# Fitting a Nanobody to a Glutaredoxin Family Protein

Picture the surface to be covered: a helix with acidic and greasy patches, a strand running beside it, and a small polar loop at one end. It belongs to a glutaredoxin family protein from Euzebya, and the binder is a nanobody. Structures and outcomes here are all computed, not measured: each verdict on binding is a prediction that rests on how a modelled interface scores.

The target, possibly one domain of a longer protein: MSHVRVYTRTGCHLCEDAIAIVGRLAGPPHTVELVDIDADPAITDEYTIRVPVVEVDGEEVAQYQVNEAVLAGALGA

The starting nanobody, numbered straight along the chain: QVQLVETGGGSVQAGDSLTLSCAASERDFNILLMGWYRQVPGKEREPVAALFIDDGRTNYADSVEGRFTISRDNAKNTMYLRMSSLKPEDTAVYYCAAGVRISPATSELYWGQGTQVTVSS

The predicted pose of the binder on its target:
């Protein structure tokens, strides 16, 4: 069981693609948190040119496009 | 705790239509996106359709585009998947999912238990 975090913003096509892949691979019992970078001023500037970013248990595993084999390997299942 | 309940699954013939519903258990949850996934036993779960509440944008898998329509009743916090021109390859367990705000900047994905759709040729 892993915790996945996706840094995202509204209107981001790549972010939608990443969320779809994450939803496919990280279903229960894994957990998925979506972080809206525009709702947290502390991170907006850092992530504006980086989204989407996918982390598994705090470790970045993808940026922009999600490699499914890498994500699956990080989830350990 | 948010619970999602799917209804509307069943057995139909190829060419028929079905509408699936997904309801949040209660309350004014702040839902930011909703979607449907499906899974055939022995295969990976696949995304079917998504609705992003903030801008109303929808996204469909290529295999269902033009045949399926995702929609939401704003008053009821209920999402629908209208499936028309059903094919045997649409046979699967359909899961709804919702991103529910848990803090000012974050949402979590919640999943329903699934509803079976069976399409006979």
């Amino acid at each position: 069981m892993s915790h996945v975090r996706v840094y995202t913003r509204t209107g981001c096509h790549l972010c939608e693609d990443a969320i779809a892949i994450v939803g496919r691979l990280a279903g229960p019992p894994h957990t998925v948190e979506l972080v809206d970078i525009d709702a947290d001023p502390a991170i907006t500037d850092e992530y504006t040119i980086r989204v989407p970013v996918v982390e598994v248990d705090g470790e970045e595993v993808a940026q922009y496009q999600v490699n499914e084999a890498v994500l699956a390997g990080a989830l350990g299942a | 705790q948010v619970q999602l309940v799917e209804t509307g699954g069943g057995s139909v013939q190829a060419g028929d239509s079905l509408t699936l519903s997904c309801a949040a258990s209660e309350r004014d949850f702040n839902i930011l996106l909703m979607g449907w996934y499906r899974q055939v036993p022995g295969k990976e779960r696949e995304p079917v359709a998504a609705l992003f509440i903030d801008d109303g944008r929808t996204n469909y898998a290529d295999s269902v585009e033009g045949r399926f329509t995702i929609s939401r009743d704003n008053a009821k916090n209920t999402m629908y998947l209208r499936m028309s021109s059903l094919k045997p390859e649409d046979t699967a367990v359909y899961y709804c999912a919702a991103g529910v705000r848990i803090s000012p900047a974050t949402s979590e994905l919640y999943w329903g238990q699934g509803t079976q759709v069976t399409v006979s040729s």

In the starting model, the third binding loop (CDR3) lies along the target's strand. The backbones of the binder's Ala105, Ser107 and Leu109 hydrogen-bond with the backbones of the target's Asp36, Leu34 and Val32. The second loop (CDR2) reaches the helix and the polar loop: Phe52 packs on the target's Glu16, Arg57 forms a salt bridge with it, and Asp54 hydrogen-bonds to Thr10. Framework residues Tyr37, Pro47 and Trp111 cover the helix's far end, around Gly23 and Arg24.

Each trial below changes the working design, which is replaced only when a variant is predicted to bind better. Try answering each question before reading on.

## G99A

Gain, loss or no change from G99A?

A predicted loss. Gly99, in CDR3, has no steady contact with the target, and Ala99 only grazes the target's Leu34. That small new touch doesn't explain the drop. The working design keeps Gly99.

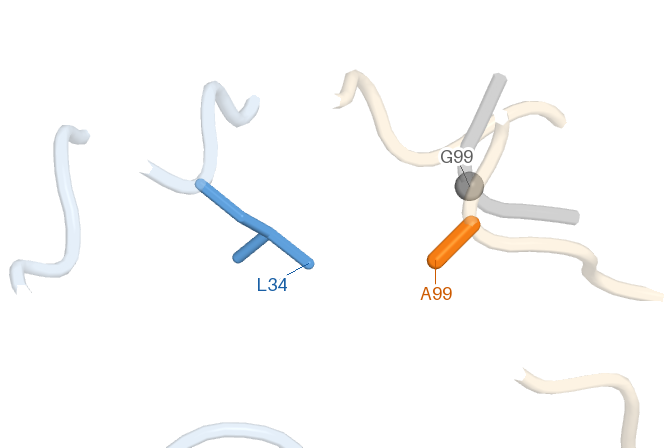
G99A in close-up, with the old side chain gray, the new one orange and the target's Leu34 blue. Throughout, dashed lines are the polar contacts of just the one model drawn; some don't hold up in repeat predictions, and the text doesn't count them.

## T106E

Label the T106E variant as gain, loss or neutral with respect to binding.

Loss, and a large one by prediction. Thr106, in CDR3, packs on the target's Glu33; Glu106 has no placement the model can trust. A likely reason is charge, since the swap sets one acid beside another. Thr106 stays.

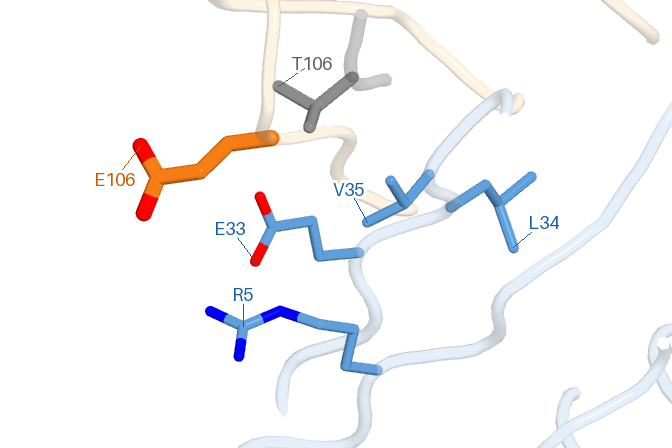
T106E laid onto the earlier design's pose, near the target's Arg5, Glu33, Leu34 and Val35.

## S107D

Is S107D something I'd regret ordering, binding-wise?

Probably: binding is predicted to get far worse. Ser107 sits mid-CDR3, its backbone hydrogen-bonded with that of the target's Leu34. With Asp107, the model no longer settles on a reliable pose. The target's Glu33 and Asp36 are close by, so an added negative charge is plausibly unwelcome. Ser107 stays.

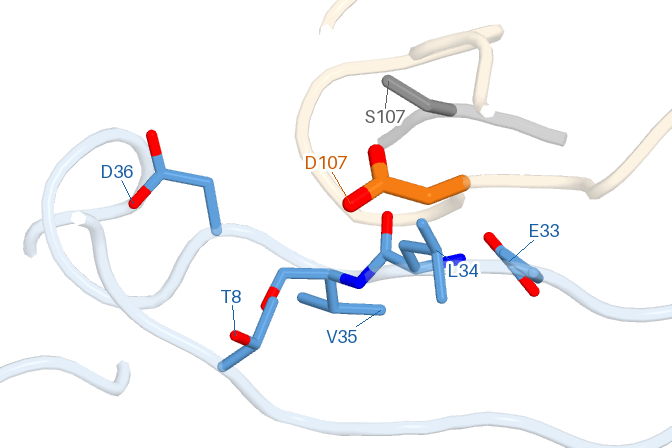
S107D laid onto the earlier design's pose, near the target's Thr8, Glu33, Leu34, Val35 and Asp36.

## T106K

Gain, loss or no change from T106K?

No real change is predicted. Lys106 still packs on the target's Glu33 and adds a salt bridge with it, but it also comes close to Arg5, another positive charge. The attraction and the repulsion may roughly cancel. With nothing gained, Thr106 stays in the working design.

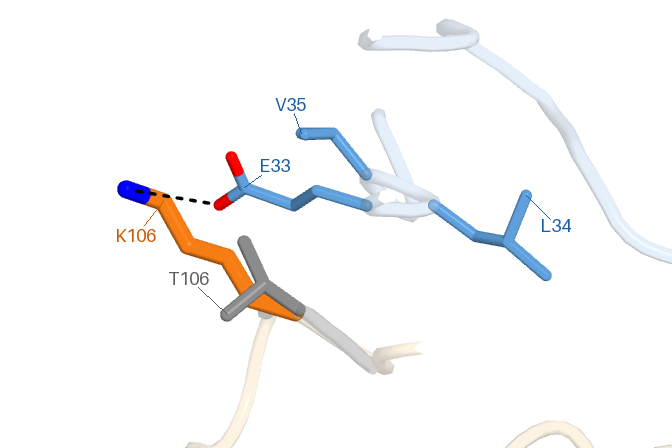
T106K beside the target's Glu33, Leu34 and Val35.

## M34N

Label the M34N variant as gain, loss or neutral with respect to binding.

Gain, by prediction. Residue 34 is in the first loop (CDR1), and neither Met34 nor Asn34 makes steady contact with the target. The contacts therefore leave the improvement unexplained. Asn34 joins the working design.

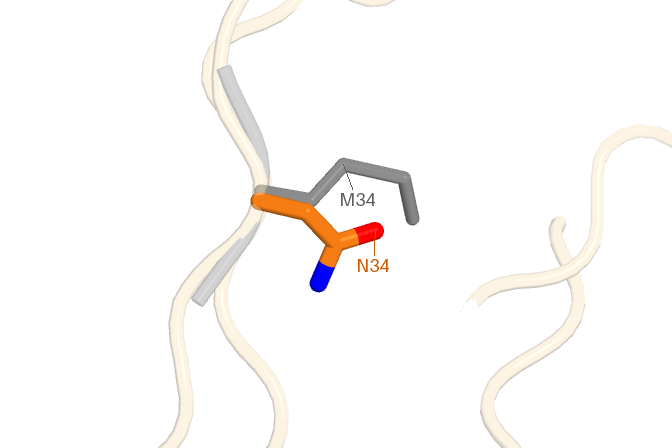
M34N in close-up, with no target residue near enough to be drawn.

## R57A, S107A and L109A

Is the triple swap R57A, S107A and L109A something I'd regret ordering, binding-wise?

Very likely, as predicted binding falls far. In the working design, Arg57 packs on the target's Gly11, His13 and Glu16, hydrogen-bonds to His13 and forms a salt bridge with Glu16. The backbones of Ser107 and Leu109 bond with the strand, and Leu109 also packs on Val32. None of the three alanines has a dependable placement. Alanine removes Arg57's charge and much of Leu109's greasy bulk, but this trial can't divide the blame. All three original residues stay.

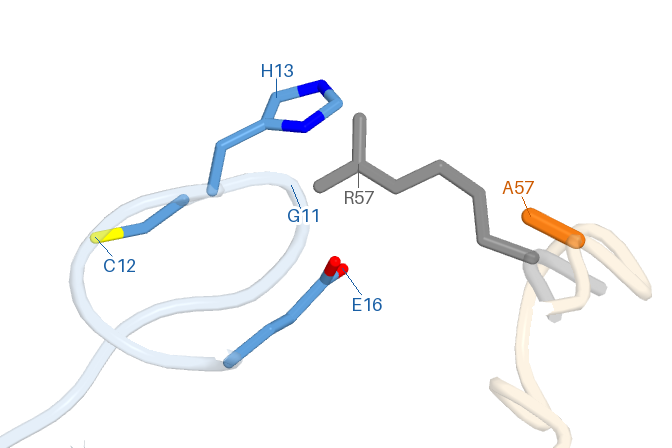
R57A laid onto the earlier design's pose, near the target's Gly11, Cys12, His13 and Glu16.

## L32Y

Gain, loss or no change from L32Y?

A large loss is predicted. Leu32, in CDR1, has no steady contact, whereas Tyr32 packs on the target's Leu34. Elsewhere, the binder's Asp55 loses its packing on Thr10 and its hydrogen bond to the backbone of Gly11, while Asp54 picks up packing on Thr10. The new contact may not repay that lost hydrogen bond. Leu32 stays.

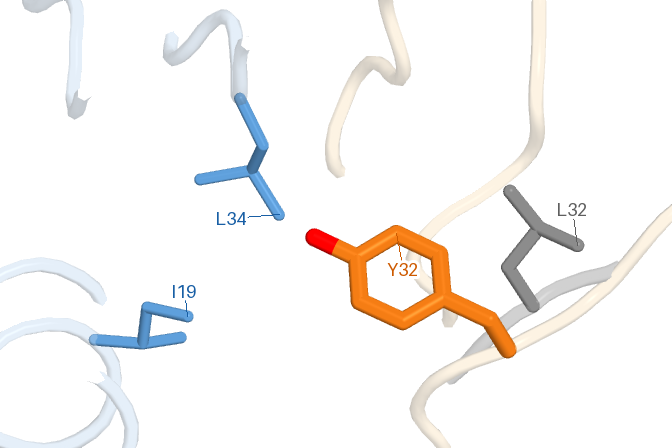
L32Y beside the target's Ile19 and Leu34.

## F52W, D54R and L109D

Label the variant carrying F52W, D54R and L109D as gain, loss or neutral with respect to binding.

Loss, and a heavy one in the model. Phe52 packs on the target's Glu16, Asp54 lightly touches Thr10, and Leu109 meets Val32. After the swaps, none of the three positions is placed with confidence. A charged Asp109 looks like a poor partner for greasy Val32, though the other two swaps may share the fault. The working design is unchanged.

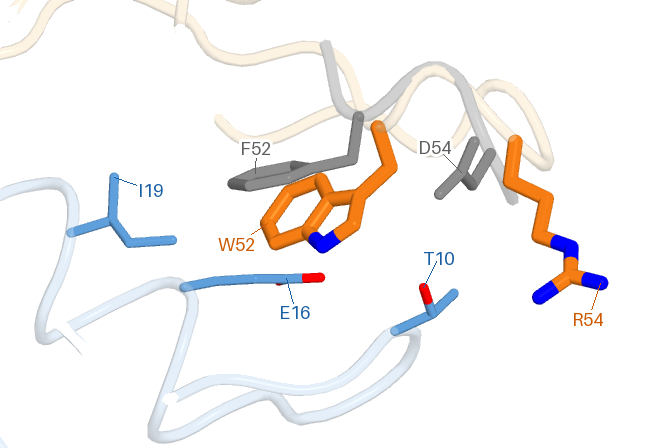
F52W and D54R laid onto the earlier design's pose, near the target's Thr10, Glu16 and Ile19.

## T106I

Is T106I something I'd regret ordering, binding-wise?

Probably; predicted binding is far worse. Ile106 packs on the target's Glu33 and Val35, just as Thr106 does. The visible damage is in CDR2, where Asp55 again loses Thr10 and the backbone of Gly11. Those lost polar contacts fit the result, though why a swap at 106 disturbs them is unclear. Thr106 stays.

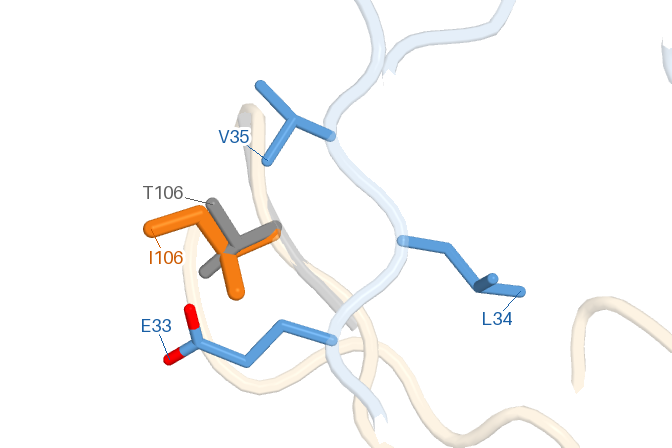
T106I beside the target's Glu33, Leu34 and Val35.

## D54H

Gain, loss or no change from D54H?

A large predicted loss. His54 packs on the target's Thr10 and Gly11, where Asp54 made only light contact, but the whole pose shifts. Leu33 gains Ile19, Arg45 gains Pro28 and Phe52 gains Ala20. In exchange, Asp55 loses its contacts with Thr10 and Gly11, and Arg57 loses its hydrogen bond to His13. The new packing apparently doesn't make up for the lost hydrogen bonds. Asp54 stays.

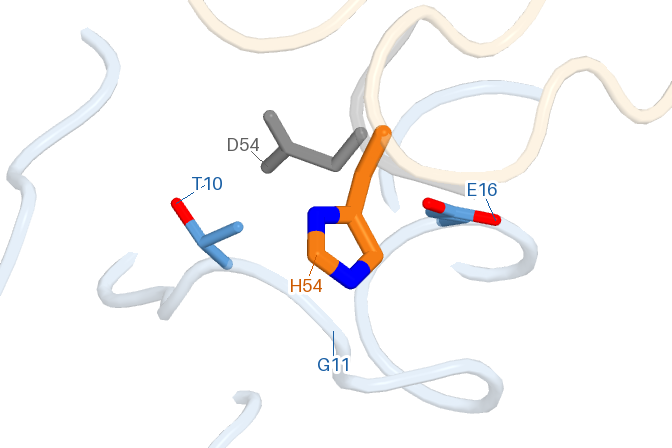
D54H with the old binder laid onto the new pose, near the target's Thr10, Gly11 and Glu16.

## D54G, T106G and S107N

Label the variant carrying D54G, T106G and S107N as gain, loss or neutral with respect to binding.

Loss, again predicted to be large. Before the swaps, Asp54 brushes the target's Thr10, Thr106 packs on Glu33 and Val35, and Ser107 holds Leu34 backbone to backbone. Afterward, no replacement has a trustworthy position. Glycine has no side chain to pack with, which may contribute, but the three effects can't be separated. The working design stands.

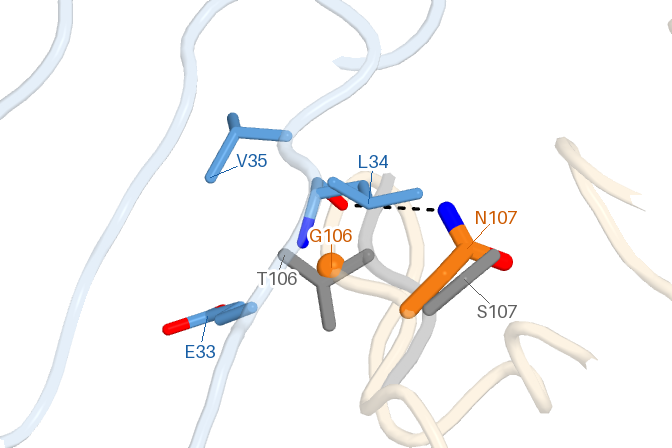
T106G and S107N beside the target's Glu33, Leu34 and Val35.

## R57K

Is R57K something I'd regret ordering, binding-wise?

Probably, since binding is predicted to get worse. Lys57 keeps the positive charge but pairs with the target's Asp17 instead of Glu16. Arg57's packing and its hydrogen bond to His13 disappear, as do Asp55's contacts with Thr10 and Gly11. Positive charge alone seems not to be enough here. Arg57 stays.

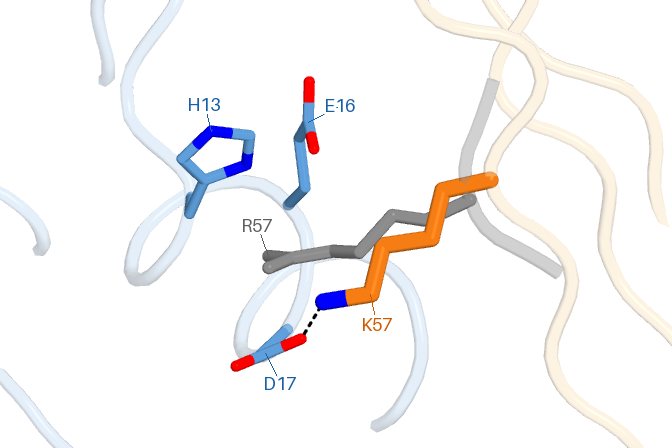
R57K with the old binder laid onto the new pose, near the target's His13, Glu16 and Asp17.

## N59H

Gain, loss or no change from N59H?

A large loss, according to the prediction. Asn59, in CDR2, hydrogen-bonds to the target's Glu16. His59 gives that up for a faint touch on Asp17. Losing a polar partner for an acidic residue is a reasonable explanation. Asn59 stays.

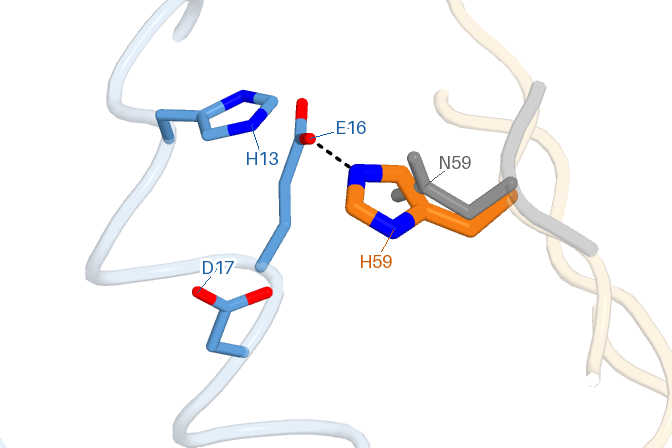
N59H beside the target's His13, Glu16 and Asp17.

## F52L, R57H and T106I

Label the variant carrying F52L, R57H and T106I as gain, loss or neutral with respect to binding.

Loss, by prediction. Leu52 still packs on the target's Glu16, and Ile106 keeps Glu33 but drops Val35. His57 makes no steady contact, so everything Arg57 did with Gly11, His13 and Glu16 is gone. That is the most visible change, though the trial doesn't prove it is the cause. The working design carries on as it was.

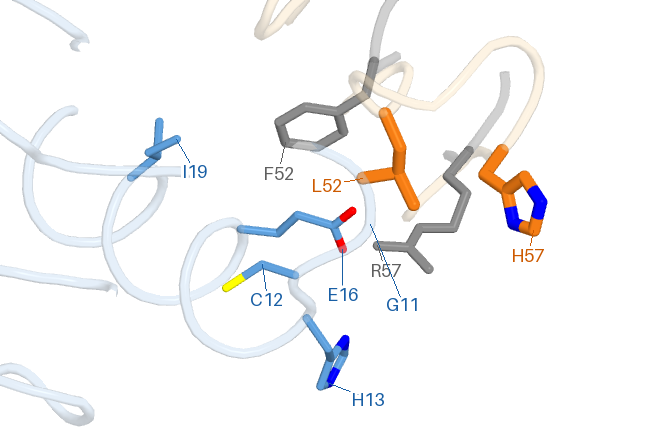
F52L and R57H beside the target's Gly11, Cys12, His13, Glu16 and Ile19.

## L33Y

Is L33Y something I'd regret ordering, binding-wise?

No; it is predicted to improve binding by a wide margin. Leu33, in CDR1, only skims the target's Ile19 and Leu34, while Tyr33 packs firmly on Ile19. Ala105 loses its packing on Ala39 along the way. A broad aromatic ring probably suits greasy Ile19 better. Tyr33 joins Asn34 in the working design.

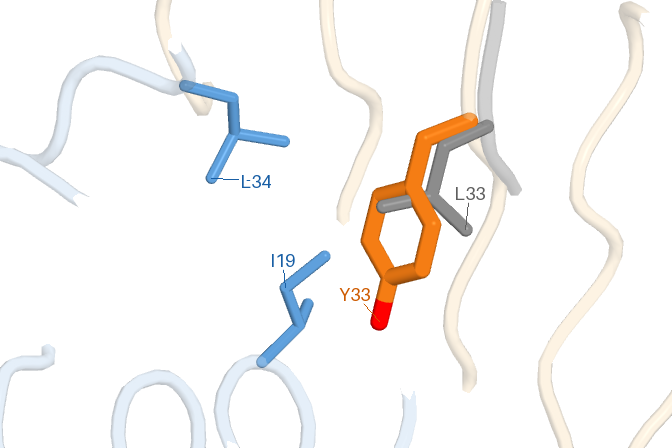
L33Y beside the target's Ile19 and Leu34.

## G99A, now alongside Tyr33

Gain, loss or no change from G99A in this new setting?

A loss is predicted here too. Ala99 again just reaches the target's Leu34. Ala105 regains Ala39, but Pro47 loses its packing on Ala20. These small trades don't clearly account for the drop. Gly99 stays.

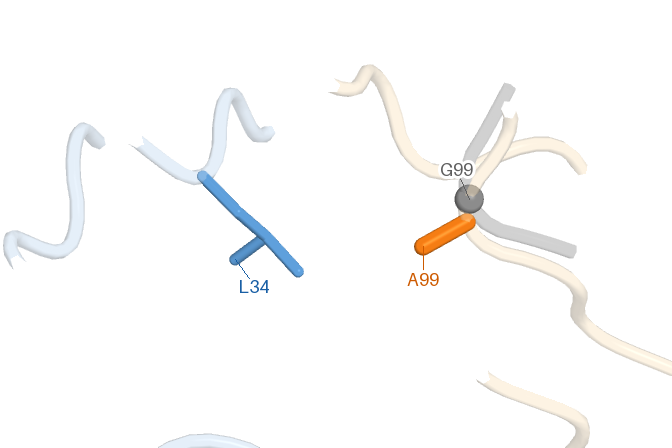
G99A beside the target's Leu34, in the design that carries Tyr33.

## L32Y, G99A and T106L

Label the variant carrying L32Y, G99A and T106L as gain, loss or neutral with respect to binding.

Gain, the model predicts. Tyr32 packs on the target's Thr8 and Leu34, and Ala99 now packs on Leu34 as well. Leu106 packs on Glu33, where Thr106 had packed on Val35. Arg101 gains a salt bridge with Asp36, although Glu108 comes close to like-charged Glu33. More greasy contact around Leu34 may help, but the credit belongs to the set: G99A alone was predicted to hurt, as was L32Y before Tyr33 arrived. All three swaps enter the working design.

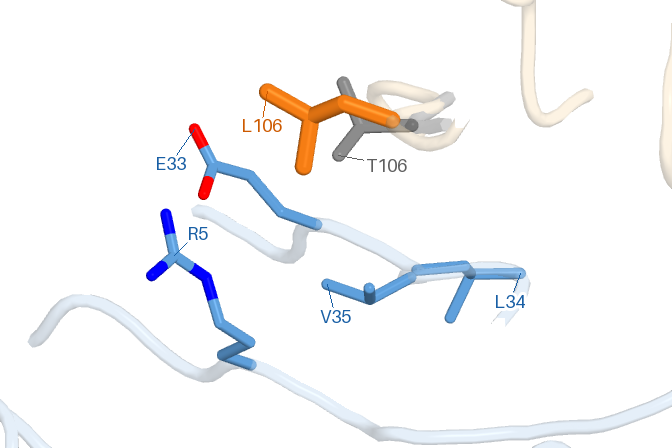
T106L beside the target's Arg5, Glu33, Leu34 and Val35.

## R57L

Is R57L something I'd regret ordering, binding-wise?

Probably; predicted binding gets worse. Leu57 still packs on the target's Gly11, His13 and Glu16, but it can't form Arg57's salt bridge with Glu16 or its hydrogen bond to His13. Asn59 also loses its bond to Glu16. Tyr37 gains hydrogen bonds to the backbones of Ile19 and Ala20, apparently too little to compensate. Arg57 stays.

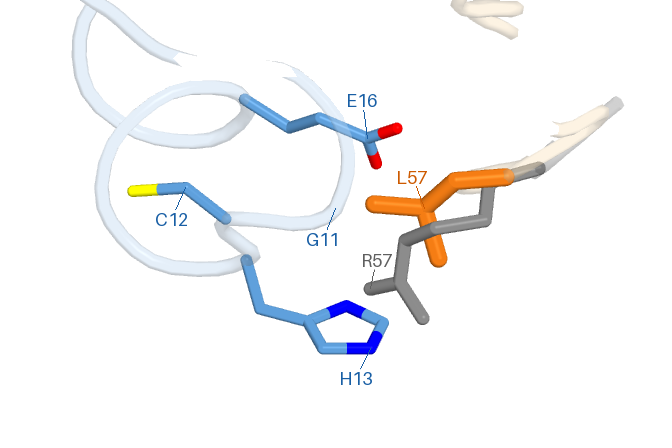
R57L beside the target's Gly11, Cys12, His13 and Glu16.

## L109R

Gain, loss or no change from L109R?

A large predicted loss. Leu109 packs on the target's Val32 and bonds with it backbone to backbone, whereas Arg109 has no pose worth trusting. A charged side chain is probably a poor match for greasy Val32. Leu109 stays.

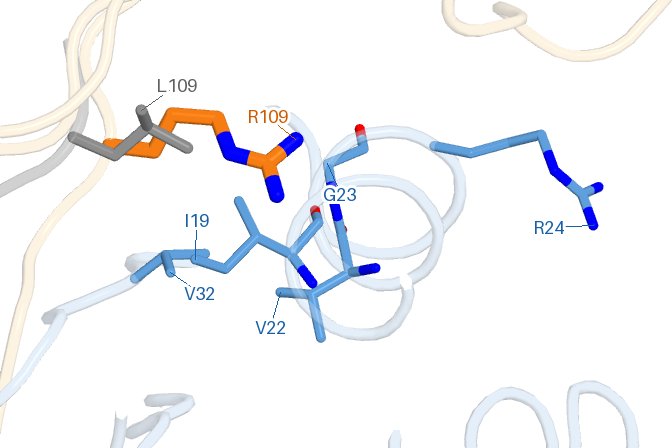
L109R laid onto the earlier design's pose, near the target's Ile19, Val22, Gly23, Arg24 and Val32.

## The design that remains

The best design carries L32Y, L33Y, M34N, G99A and T106L, and is predicted to bind far better than the starting nanobody: QVQLVETGGGSVQAGDSLTLSCAASERDFNIYYNGWYRQVPGKEREPVAALFIDDGRTNYADSVEGRFTISRDNAKNTMYLRMSSLKPEDTAVYYCAAAVRISPALSELYWGQGTQVTVSS

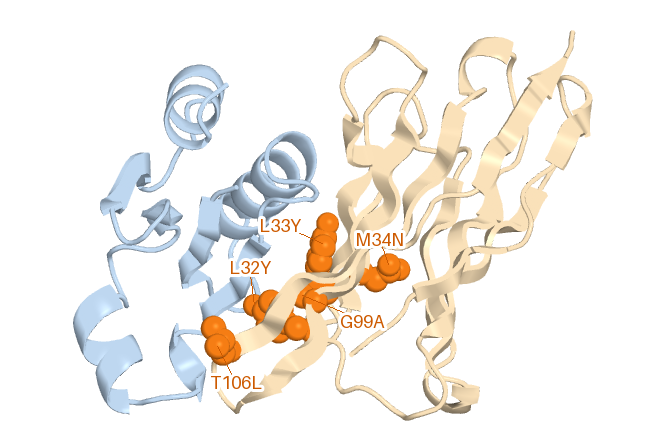
The whole final complex, with the target pale blue, the binder pale orange and the side chains that differ from the start shown as orange spheres.

## What this target wants from a binder

The predictions favor a CDR3 that lies along the target's strand, with the backbones of residues 105, 107 and 109 bonded to Asp36, Leu34 and Val32. Position 109 wants a greasy side chain against Val32; arginine there was predicted to be very costly. Keep serine at 107, where aspartate fared badly. Position 106 is touchy: glutamate and isoleucine alone were predicted to hurt badly, lysine changed little, and leucine was tried only within a successful set.

On the helix, the predictions favor arginine at 57, which can pair with Glu16 and hydrogen-bond to His13. Neither lysine's charge nor leucine's bulk replaced it. Asparagine at 59 supports the same acidic patch. Aspartate is the safer choice at 54, since histidine there shifted the pose and cost neighboring contacts.

In CDR1, tyrosine at 33 is the clearest single improvement, set against Ile19. Tyrosine at 32 and alanine at 99 look useful only in the right company, and asparagine at 34 helps for reasons the contacts don't show. Above all, avoid placing charge against Val32, adding acid near Glu33, or trading CDR2's polar contacts for a little extra packing.